# Fitting an antibody to a helical surface, side chain by side chain

Let's begin with a leucine. It sits on a helix of our target, a polymerase nucleotidyl transferase domain-containing protein from Cyanobacteriota, and loops from both chains of an antibody Fv converge on it.

Here is the target: MMKNINEIRQVLSLQKQSLCENYQITEIGIFGSYARGEETEASDIDILVDYETAPTFIMLVELRDYLSQLFGLKVDIVTKNGLKPRIRDRVLSEAIYI

And here is the starting antibody: VH: EVQLVQSGAEVKKPGASVKVSCKASGYNITYVIIHWVRQAPGQGLEWIGGILPFMDNTIYRRKFQGRVTMTADTSTSTVYMELSSLRSEDTAVYYCARGLPPPLSYWGQGTLVTVSS VL: DVQVTQSPSSLSASVGDRVTITCRSSQSLSSPPGRFRLSWYLHKPGKAPQLLIYEVSKRASGVPDRFSGSGSGTDFTLTISSLQPEDFATYYCMQFDRLRATFGQGTKVEIK

Predicted structure:
Amino acid sequence: MMKNINEIRQVLSLQKQSLCENYQITEIGIFGSYARGEETEASDIDILVDYETAPTFIMLVELRDYLSQLFGLKVDIVTKNGLKPRIRDRVLSEAIYI
Amino acid sequence: EVQLVQSGAEVKKPGASVKVSCKASGYNITYVIIHWVRQAPGQGLEWIGGILPFMDNTIYRRKFQGRVTMTADTSTSTVYMELSSLRSEDTAVYYCARGLPPPLSYWGQGTLVTVSS
Amino acid sequence: DVQVTQSPSSLSASVGDRVTITCRSSQSLSSPPGRFRLSWYLHKPGKAPQLLIYEVSKRASGVPDRFSGSGSGTDFTLTISSLQPEDFATYYCMQFDRLRATFGQGTKVEIK
Repeated sequence: MMKNINEIRQVLSLQKQSLCENYQITEIGIFGSYARGEETEASDIDILVDYETAPTFIMLVELRDYLSQLFGLKVDIVTKNGLKPRIRDRVLSEAIYI
Repeated sequence: EVQLVQSGAEVKKPGASVKVSCKASGYNITYVIIHWVRQAPGQGLEWIGGILPFMDNTIYRRKFQGRVTMTADTSTSTVYMELSSLRSEDTAVYYCARGLPPPLSYWGQGTLVTVSS
Repeated sequence: DVQVTQSPSSLSASVGDRVTITCRSSQSLSSPPGRFRLSWYLHKPGKAPQLLIYEVSKRASGVPDRFSGSGSGTDFTLTISSLQPEDFATYYCMQFDRLRATFGQGTKVEIK
């Protein structure tokens, strides 16, 4: 089955409330190759998150590991506050939110 | 309205394999994890593993790694669990169940697998 | 792997009794919050298990309010405030660690 952003969104949307509650986040978005339609079979899934109160580092590691296990692909988690200034505008403009 | 309907009871010899099916109706299983849980006679519930059909991605309890294979056919809304190298202690009722949300909220009716010499 | 232990293994009770079942995890849920999802199930012979409580204290759809869940850290409790005839069953706690589930050994609630 070909993996694309629409199908990744479907999986995440079904779990959104649980993910937000469990990992102390308020927003989940997809950026990078999946958001640009440039993904390959081996592409990482780049996830953007935001929060009211910052999750701990351990919580973010566990979210990454959970999503990597769920999708069977490498997942990278980035917070809005953690975006490097050079790429911030590009990532925020391309992000597709759940 | 959501139903998970499993295949019928099976009787197997030690060393054989069994493949149990779980068909969903009233629901698209493609984007949720389907879990498999068993209960041997006089024992508690035991998780075997799960599959996300969209990704064909599986996770197995370590105890079953190497003996269990889970697959999905999204066109028929059906998942399968195959357990190989059967032993008498594999005699159990096998259940499929829908994962989140909420966890294991809908269960199939169960499939009795009997392994006897 | 997470281990989950229930107490008691069985109990005898009468209709109207308050019943308390405990579940202890080998790993604390207090850090990080929400890592482990603790749920409670009811199971009767010849029937599929039924979800009662998820996320420690949330009642599943259609579950009567006599069922309540509580707890934190390593210790969790299912309470039935006034036992009814249909409540004689085996009860299981279950803990997710990400995608992996671990069930307790079960607590059989029998009619006295």

Every structure and every change in binding you'll meet is a computed prediction rather than a laboratory observation. Numbering runs sequentially along each chain. Antibody residues are marked heavy or light, and the rest belong to the target.

Our leucine is L70, and heavy I33, heavy L52 and light L99 all lean against it. Each trial modifies the best design so far, which we'll call the parent sequence.

## Trial 1: light L99E

Light L99, in CDR-L3, nestles against target Y66, Q69 and L70, and here it becomes glutamate. For this variant, predicted affinity falls steeply relative to the parent sequence. No reliable binding arrangement emerges, probably because a charge is costly to bury beside a tyrosine ring and a leucine.

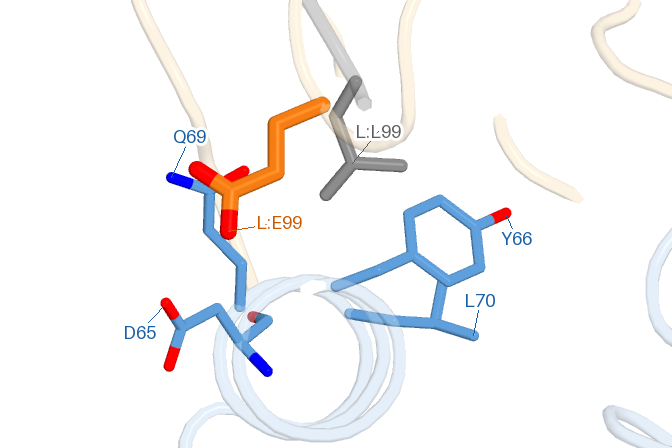
Light L99E laid onto the earlier pose, with the old side chain gray, the new one orange, and target D65, Y66, Q69 and L70 blue. Here and below, any dashes link polar atoms that lie close in one sampled model; some don't hold up in repeat predictions, and the text doesn't count them.

## Trial 2: heavy I59G + light L99Y

The same light L99 becomes tyrosine, while heavy I59, a CDR-H2 residue resting on target Q69, becomes glycine. Per the model, binding moves sharply downward from the parent sequence. The antibody cannot be placed with confidence. Tyrosine may be too bulky, or glycine may loosen its loop; we can't separate the two.

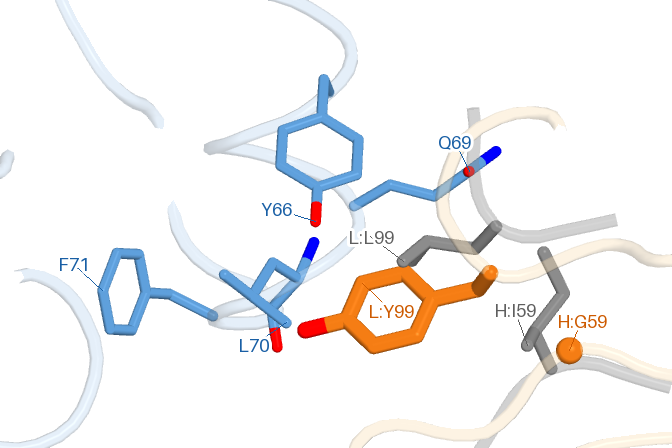
Heavy I59G + light L99Y laid onto the earlier pose, by target Y66, Q69, L70 and F71.

## Trial 3: heavy M55F

Heavy M55, in CDR-H2, touches target K3, F71 and L73. When you put phenylalanine there, predicted affinity rises. The ring keeps K3 and F71 and trades L73 for E7, I8 and V11, while heavy Y31 gains a hydrogen bond to E7. A broad, rigid side chain plausibly fills this largely hydrophobic patch more fully. We carry heavy M55F forward.

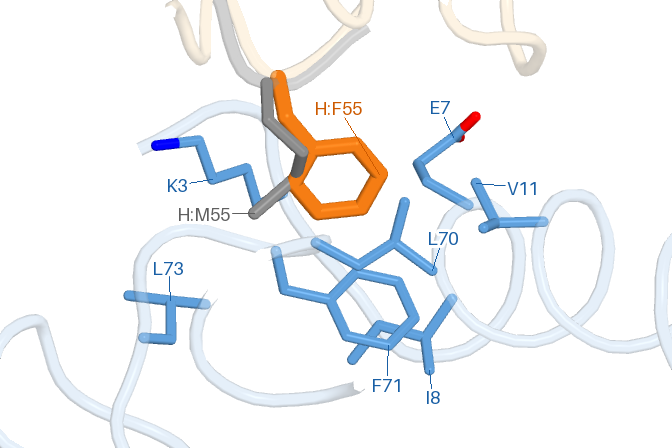
Heavy M55F among target K3, E7, I8, V11, F71 and L73.

## Trial 4: heavy F54E + heavy N57V

In the same loop, heavy F54 lies against target M2, K3 and E7, and heavy N57 hydrogen-bonds to the backbone of Q69 and L70. Now compare the glutamate and valine pair with the parent sequence: far weaker, by prediction. We get no trustworthy pose. Losing the ring could be responsible, as could valine's inability to make side-chain hydrogen bonds.

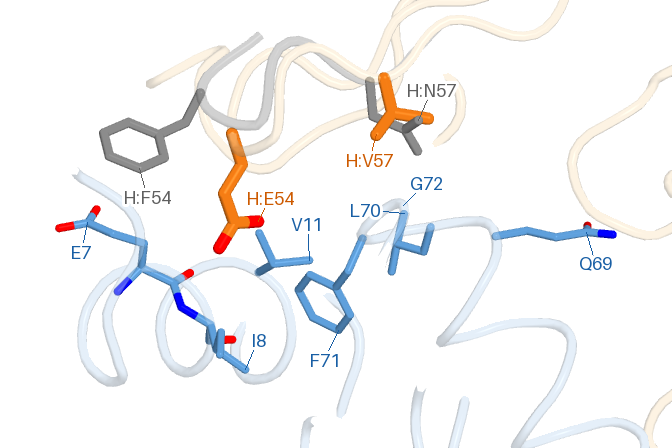
Heavy F54E + heavy N57V laid onto the earlier pose, near target E7, I8, Q69 and L70.

## Trial 5: heavy F54E

Now glutamate alone replaces the heavy F54 ring beside target M2, K3 and E7. Next to the parent sequence, this variant is predicted to bind far worse. Again the placement is uncertain, so this substitution does severe damage by itself. It likely sacrifices aromatic packing while bringing a negative charge near E7.

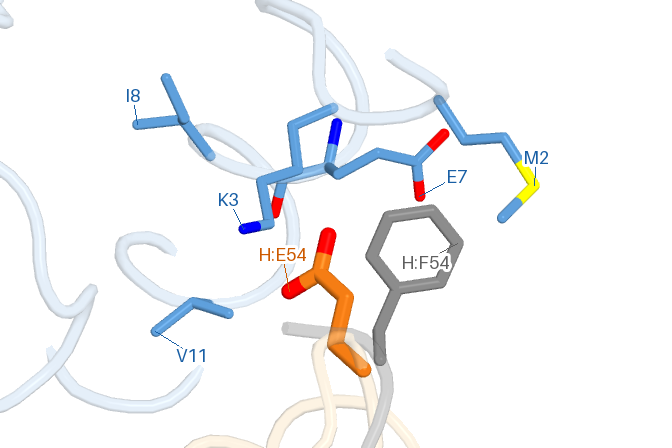
Heavy F54E laid onto the earlier pose, beside target M2, K3 and E7.

## Trial 6: heavy N57K

Heavy N57, which holds the backbone of target Q69 and L70, becomes lysine. For this variant, computed affinity drops far below that of the parent sequence, and no dependable pose appears. Lysine can donate hydrogen bonds, but it is probably too long to make them where the short amide does.

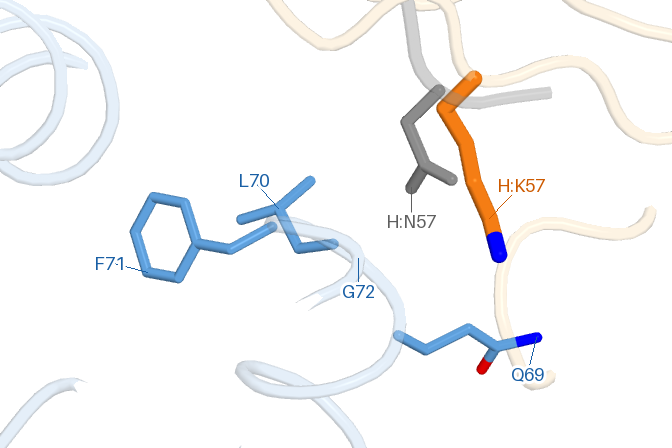
Heavy N57K beside target Q69, L70, F71 and G72.

## Trial 7: heavy L100V + light R98Y

Heavy L100, in CDR-H3, contacts target L14 and shrinks to valine. Light R98, in CDR-L3, currently contacts Q69 and becomes tyrosine. Modelled binding moves upward from the parent sequence, and we keep both.

The tyrosine settles against Y66, while the valine only grazes L14. Heavy Y31 loses its hydrogen bond to E7, and heavy P101 its contact with Q15. Ring-against-ring packing may outweigh those losses, although neither substitution is tested alone.

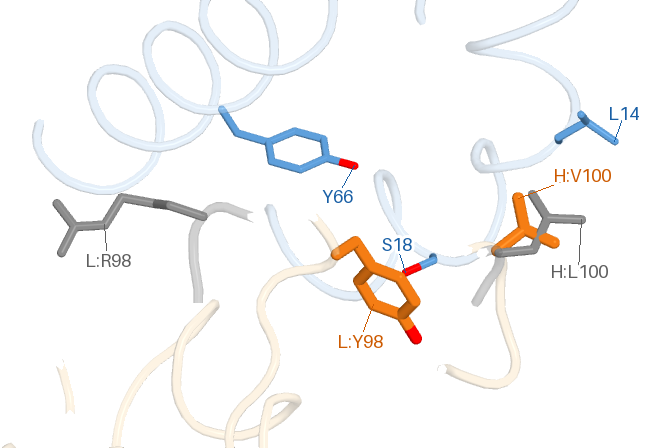
Heavy L100V + light R98Y, with the old binder laid onto the new pose, near target L14, S18 and Y66.

## Trial 8: light F36V

Light F36, in CDR-L1, lies across target E21 and N22. When you put valine in its place, expected affinity falls. Valine finds no lasting contact, light P33 leaves N22 and Y23, and heavy P101 leaves S18, though heavy F55 picks up L73. The ring seems to provide both reach and support for its loop.

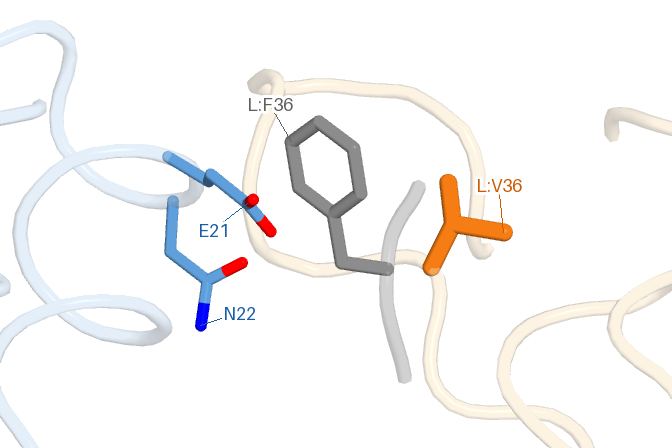
Light F36V beside target E21 and N22.

## Trial 9: heavy P101T

Heavy P101, in CDR-H3, sits against target S18. Threonine versus the parent sequence: much weaker predicted binding. The new side chain only brushes S18, which hardly explains so large a drop. Perhaps proline's constrained backbone holds the loop in shape.

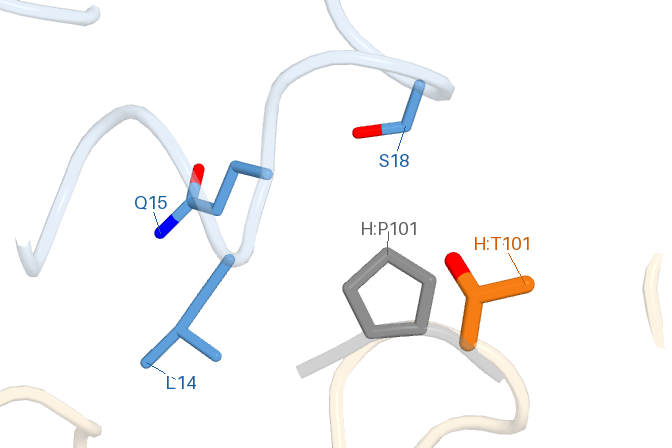
Heavy P101T near target L14, Q15 and S18.

## Trial 10: heavy N28T + light R37Q

Heavy N28, in CDR-H1, has no stable target contact, whereas light R37, in CDR-L1, forms a salt bridge with E62. Next to the parent sequence, the variant with threonine and glutamine is predicted to bind worse.

Neither new residue holds on to the target. Light Y98 gains S18, but heavy P101 loses it, and light P32 and light F36 lose M59 and N22, respectively. The broken salt bridge is the natural suspect, though this pairing cannot prove it.

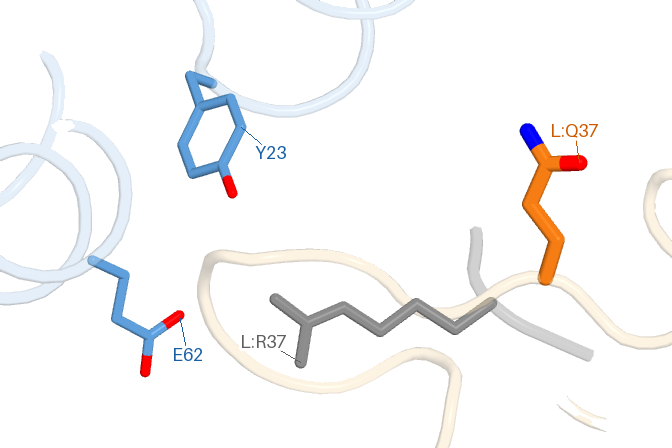
Light R37Q near target Y23 and E62.

## Trial 11: heavy Y31P + heavy D56E + light F36H

Heavy Y31, in CDR-H1, covers target E7, Q10 and V11; heavy D56, in CDR-H2, skims M1; and light F36 meets E21 and N22. Per the model, binding after these substitutions moves downward from the parent sequence.

Proline touches Q10, V11 and L14, while glutamate and histidine make no sustained contact. Packing shifts elsewhere too, with heavy F55 trading V11 for L73. The result fits a preference for phenylalanine at light 36, but any of the three could contribute.

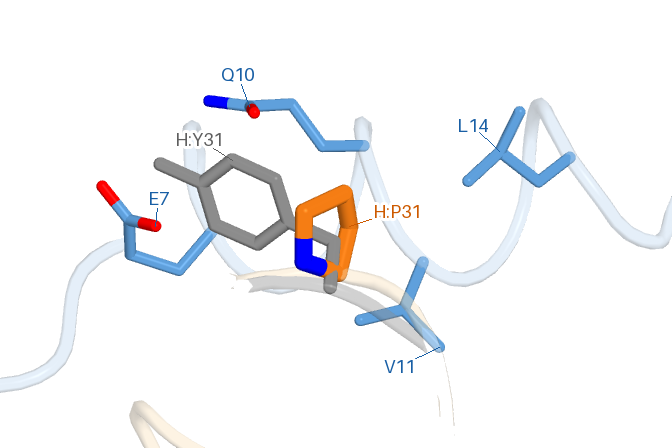
Heavy Y31P beside target E7, Q10, V11 and L14.

## Trial 12: light E55Q

Light E55, in CDR-L2, sits near target E21, negative beside negative. When you put in neutral glutamine, predicted affinity falls. Yet the glutamine hydrogen-bonds to E21, so the contacts don't explain this result. Relieving an apparent repulsion is no guarantee of a gain.

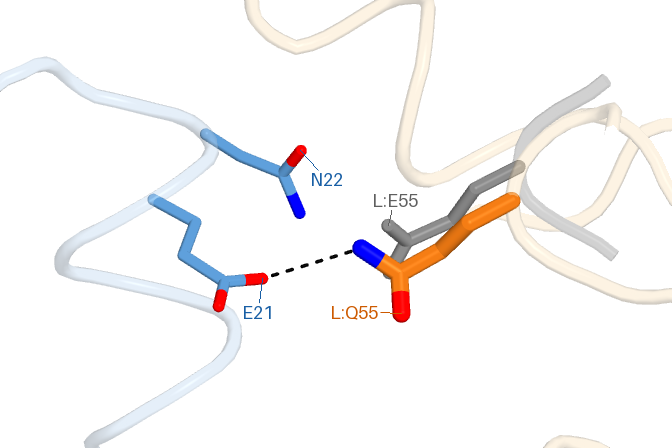
Light E55Q near target E21 and N22.

## Trial 13: heavy N57K

Lysine returns at heavy 57 in the current parent sequence, where the asparagine touches target F71 as well as bonding to the Q69 and L70 backbone. Against that parent, the prediction is: far weaker. Lysine scarcely meets Q69 and L70, and heavy L52 loses V11. Once more, the short amide's geometry appears to matter.

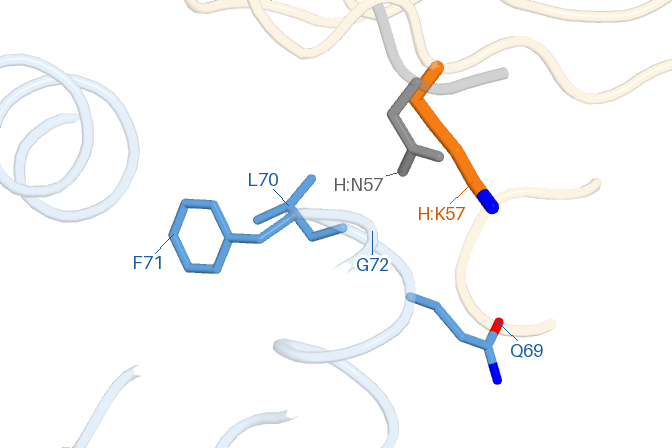
Heavy N57K with target Q69, L70, F71 and G72.

## Trial 14: light P33S + light G34A + light F96M

In CDR-L1, light P33 contacts target N22, Y23 and E62. Neither its neighbour light G34 nor light F96, in CDR-L3, steadily touches the target. Next to the parent sequence, this variant is predicted to bind better, and all three substitutions go forward.

Serine hydrogen-bonds to E62. Alanine takes over N22 and Y23 and adds a backbone hydrogen bond to E62, while methionine makes no consistent contact. Light R35 gains E62, heavy I59 gains Q69 and heavy P101 gains Q15, although light F36 loses N22. Removing proline may let the loop gather around E62, but no single substitution can claim the credit.

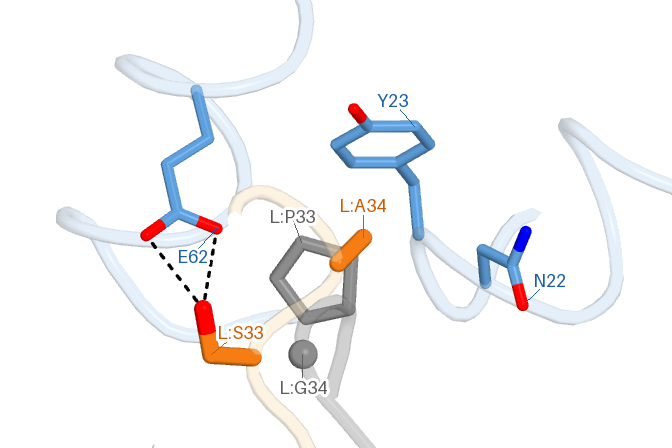
Light P33S + light G34A beside target N22, Y23 and E62.

## Trial 15: heavy N57H + light S33Y

Heavy N57 bonds to the target's Q69 and L70 backbone and touches F71, while light S33 bonds to E62. With histidine and tyrosine in their places, modelled binding moves downward from the parent sequence.

Histidine keeps the Q69 bond and contacts F71 and G72, but drops the L70 bond. Tyrosine reaches N22 and M59 and hydrogen-bonds to Q24. Light S31 picks up a bond to E62, while light A34 loses N22, Y23 and E62. The larger residues probably disrupt more than they add.

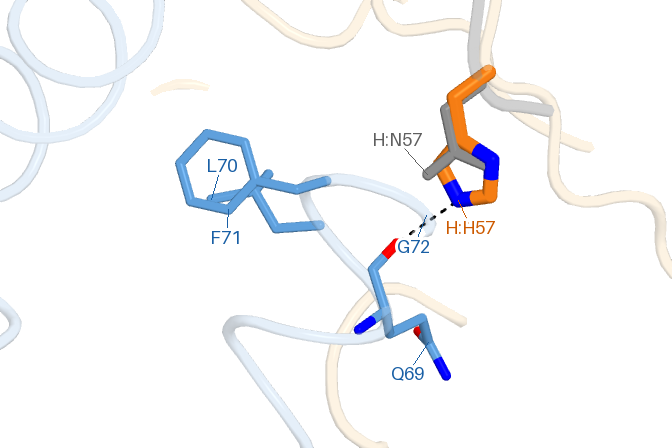
Heavy N57H beside target Q69, L70, F71 and G72.

## Trial 16: light R37Q

In this parent sequence, light R37 only grazes target N22 and Y66. When you put glutamine there, predicted affinity holds about level, and the parent stays. Glutamine just brushes N22. Unlike in trial 10, there is no salt bridge to lose, which may explain the difference, although that trial also changed heavy N28.

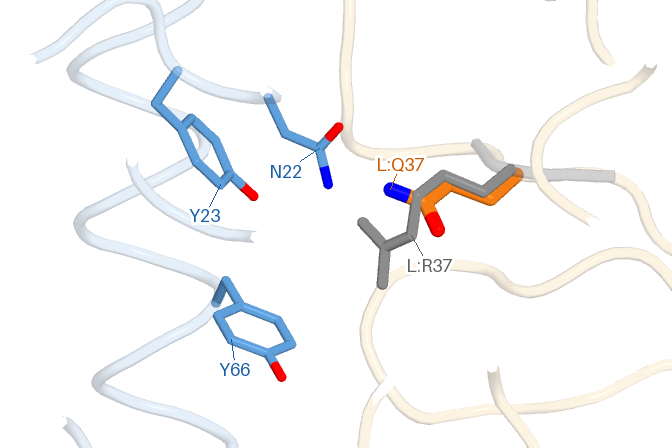
Light R37Q near target N22, Y23 and Y66.

## What this target wants

The best design is the one from trial 14, predicted to bind far better than the start. It carries M55F + L100V on the heavy chain and P33S + G34A + F96M + R98Y on the light.

Here is its sequence: VH: EVQLVQSGAEVKKPGASVKVSCKASGYNITYVIIHWVRQAPGQGLEWIGGILPFFDNTIYRRKFQGRVTMTADTSTSTVYMELSSLRSEDTAVYYCARGVPPPLSYWGQGTLVTVSS VL: DVQVTQSPSSLSASVGDRVTITCRSSQSLSSPSARFRLSWYLHKPGKAPQLLIYEVSKRASGVPDRFSGSGSGTDFTLTISSLQPEDFATYYCMQMDYLRATFGQGTKVEIK

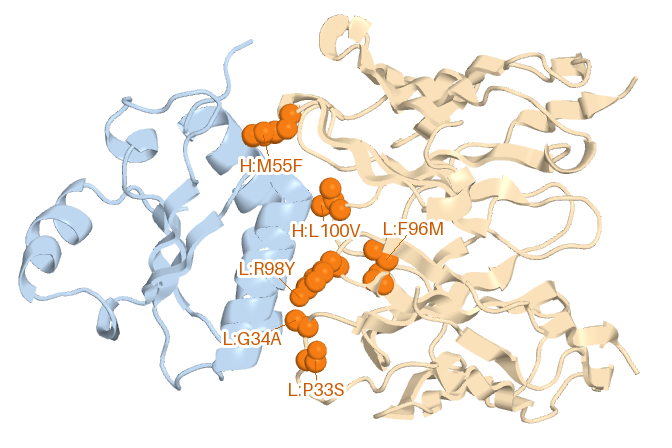
The whole final complex, with the target pale blue, the binder pale orange, and side chains that differ from the start as orange spheres.

So what do the predictions favor? First, hydrophobic and aromatic cover: phenylalanines at heavy 54 and 55 against the target's N-terminal region, and leucine at light 99 against Y66 and L70. Tyrosine at light 98 fits this picture, though it arrives with a partner.

Second, they favor short, well-placed hydrogen-bonding groups. The clearest is heavy N57 on the Q69 and L70 backbone. Light S33 and light A34 around E62 look useful too, as part of a combined change.

Third, they favor keeping proline at heavy 101, phenylalanine at light 36 and glutamate at light 55, despite that glutamate's acidic neighbour on the target.

And they steer you away from acids at heavy 54 or light 99, from lysine at heavy 57, and, more tentatively, from bulky replacements where a small side chain already makes its hydrogen bond.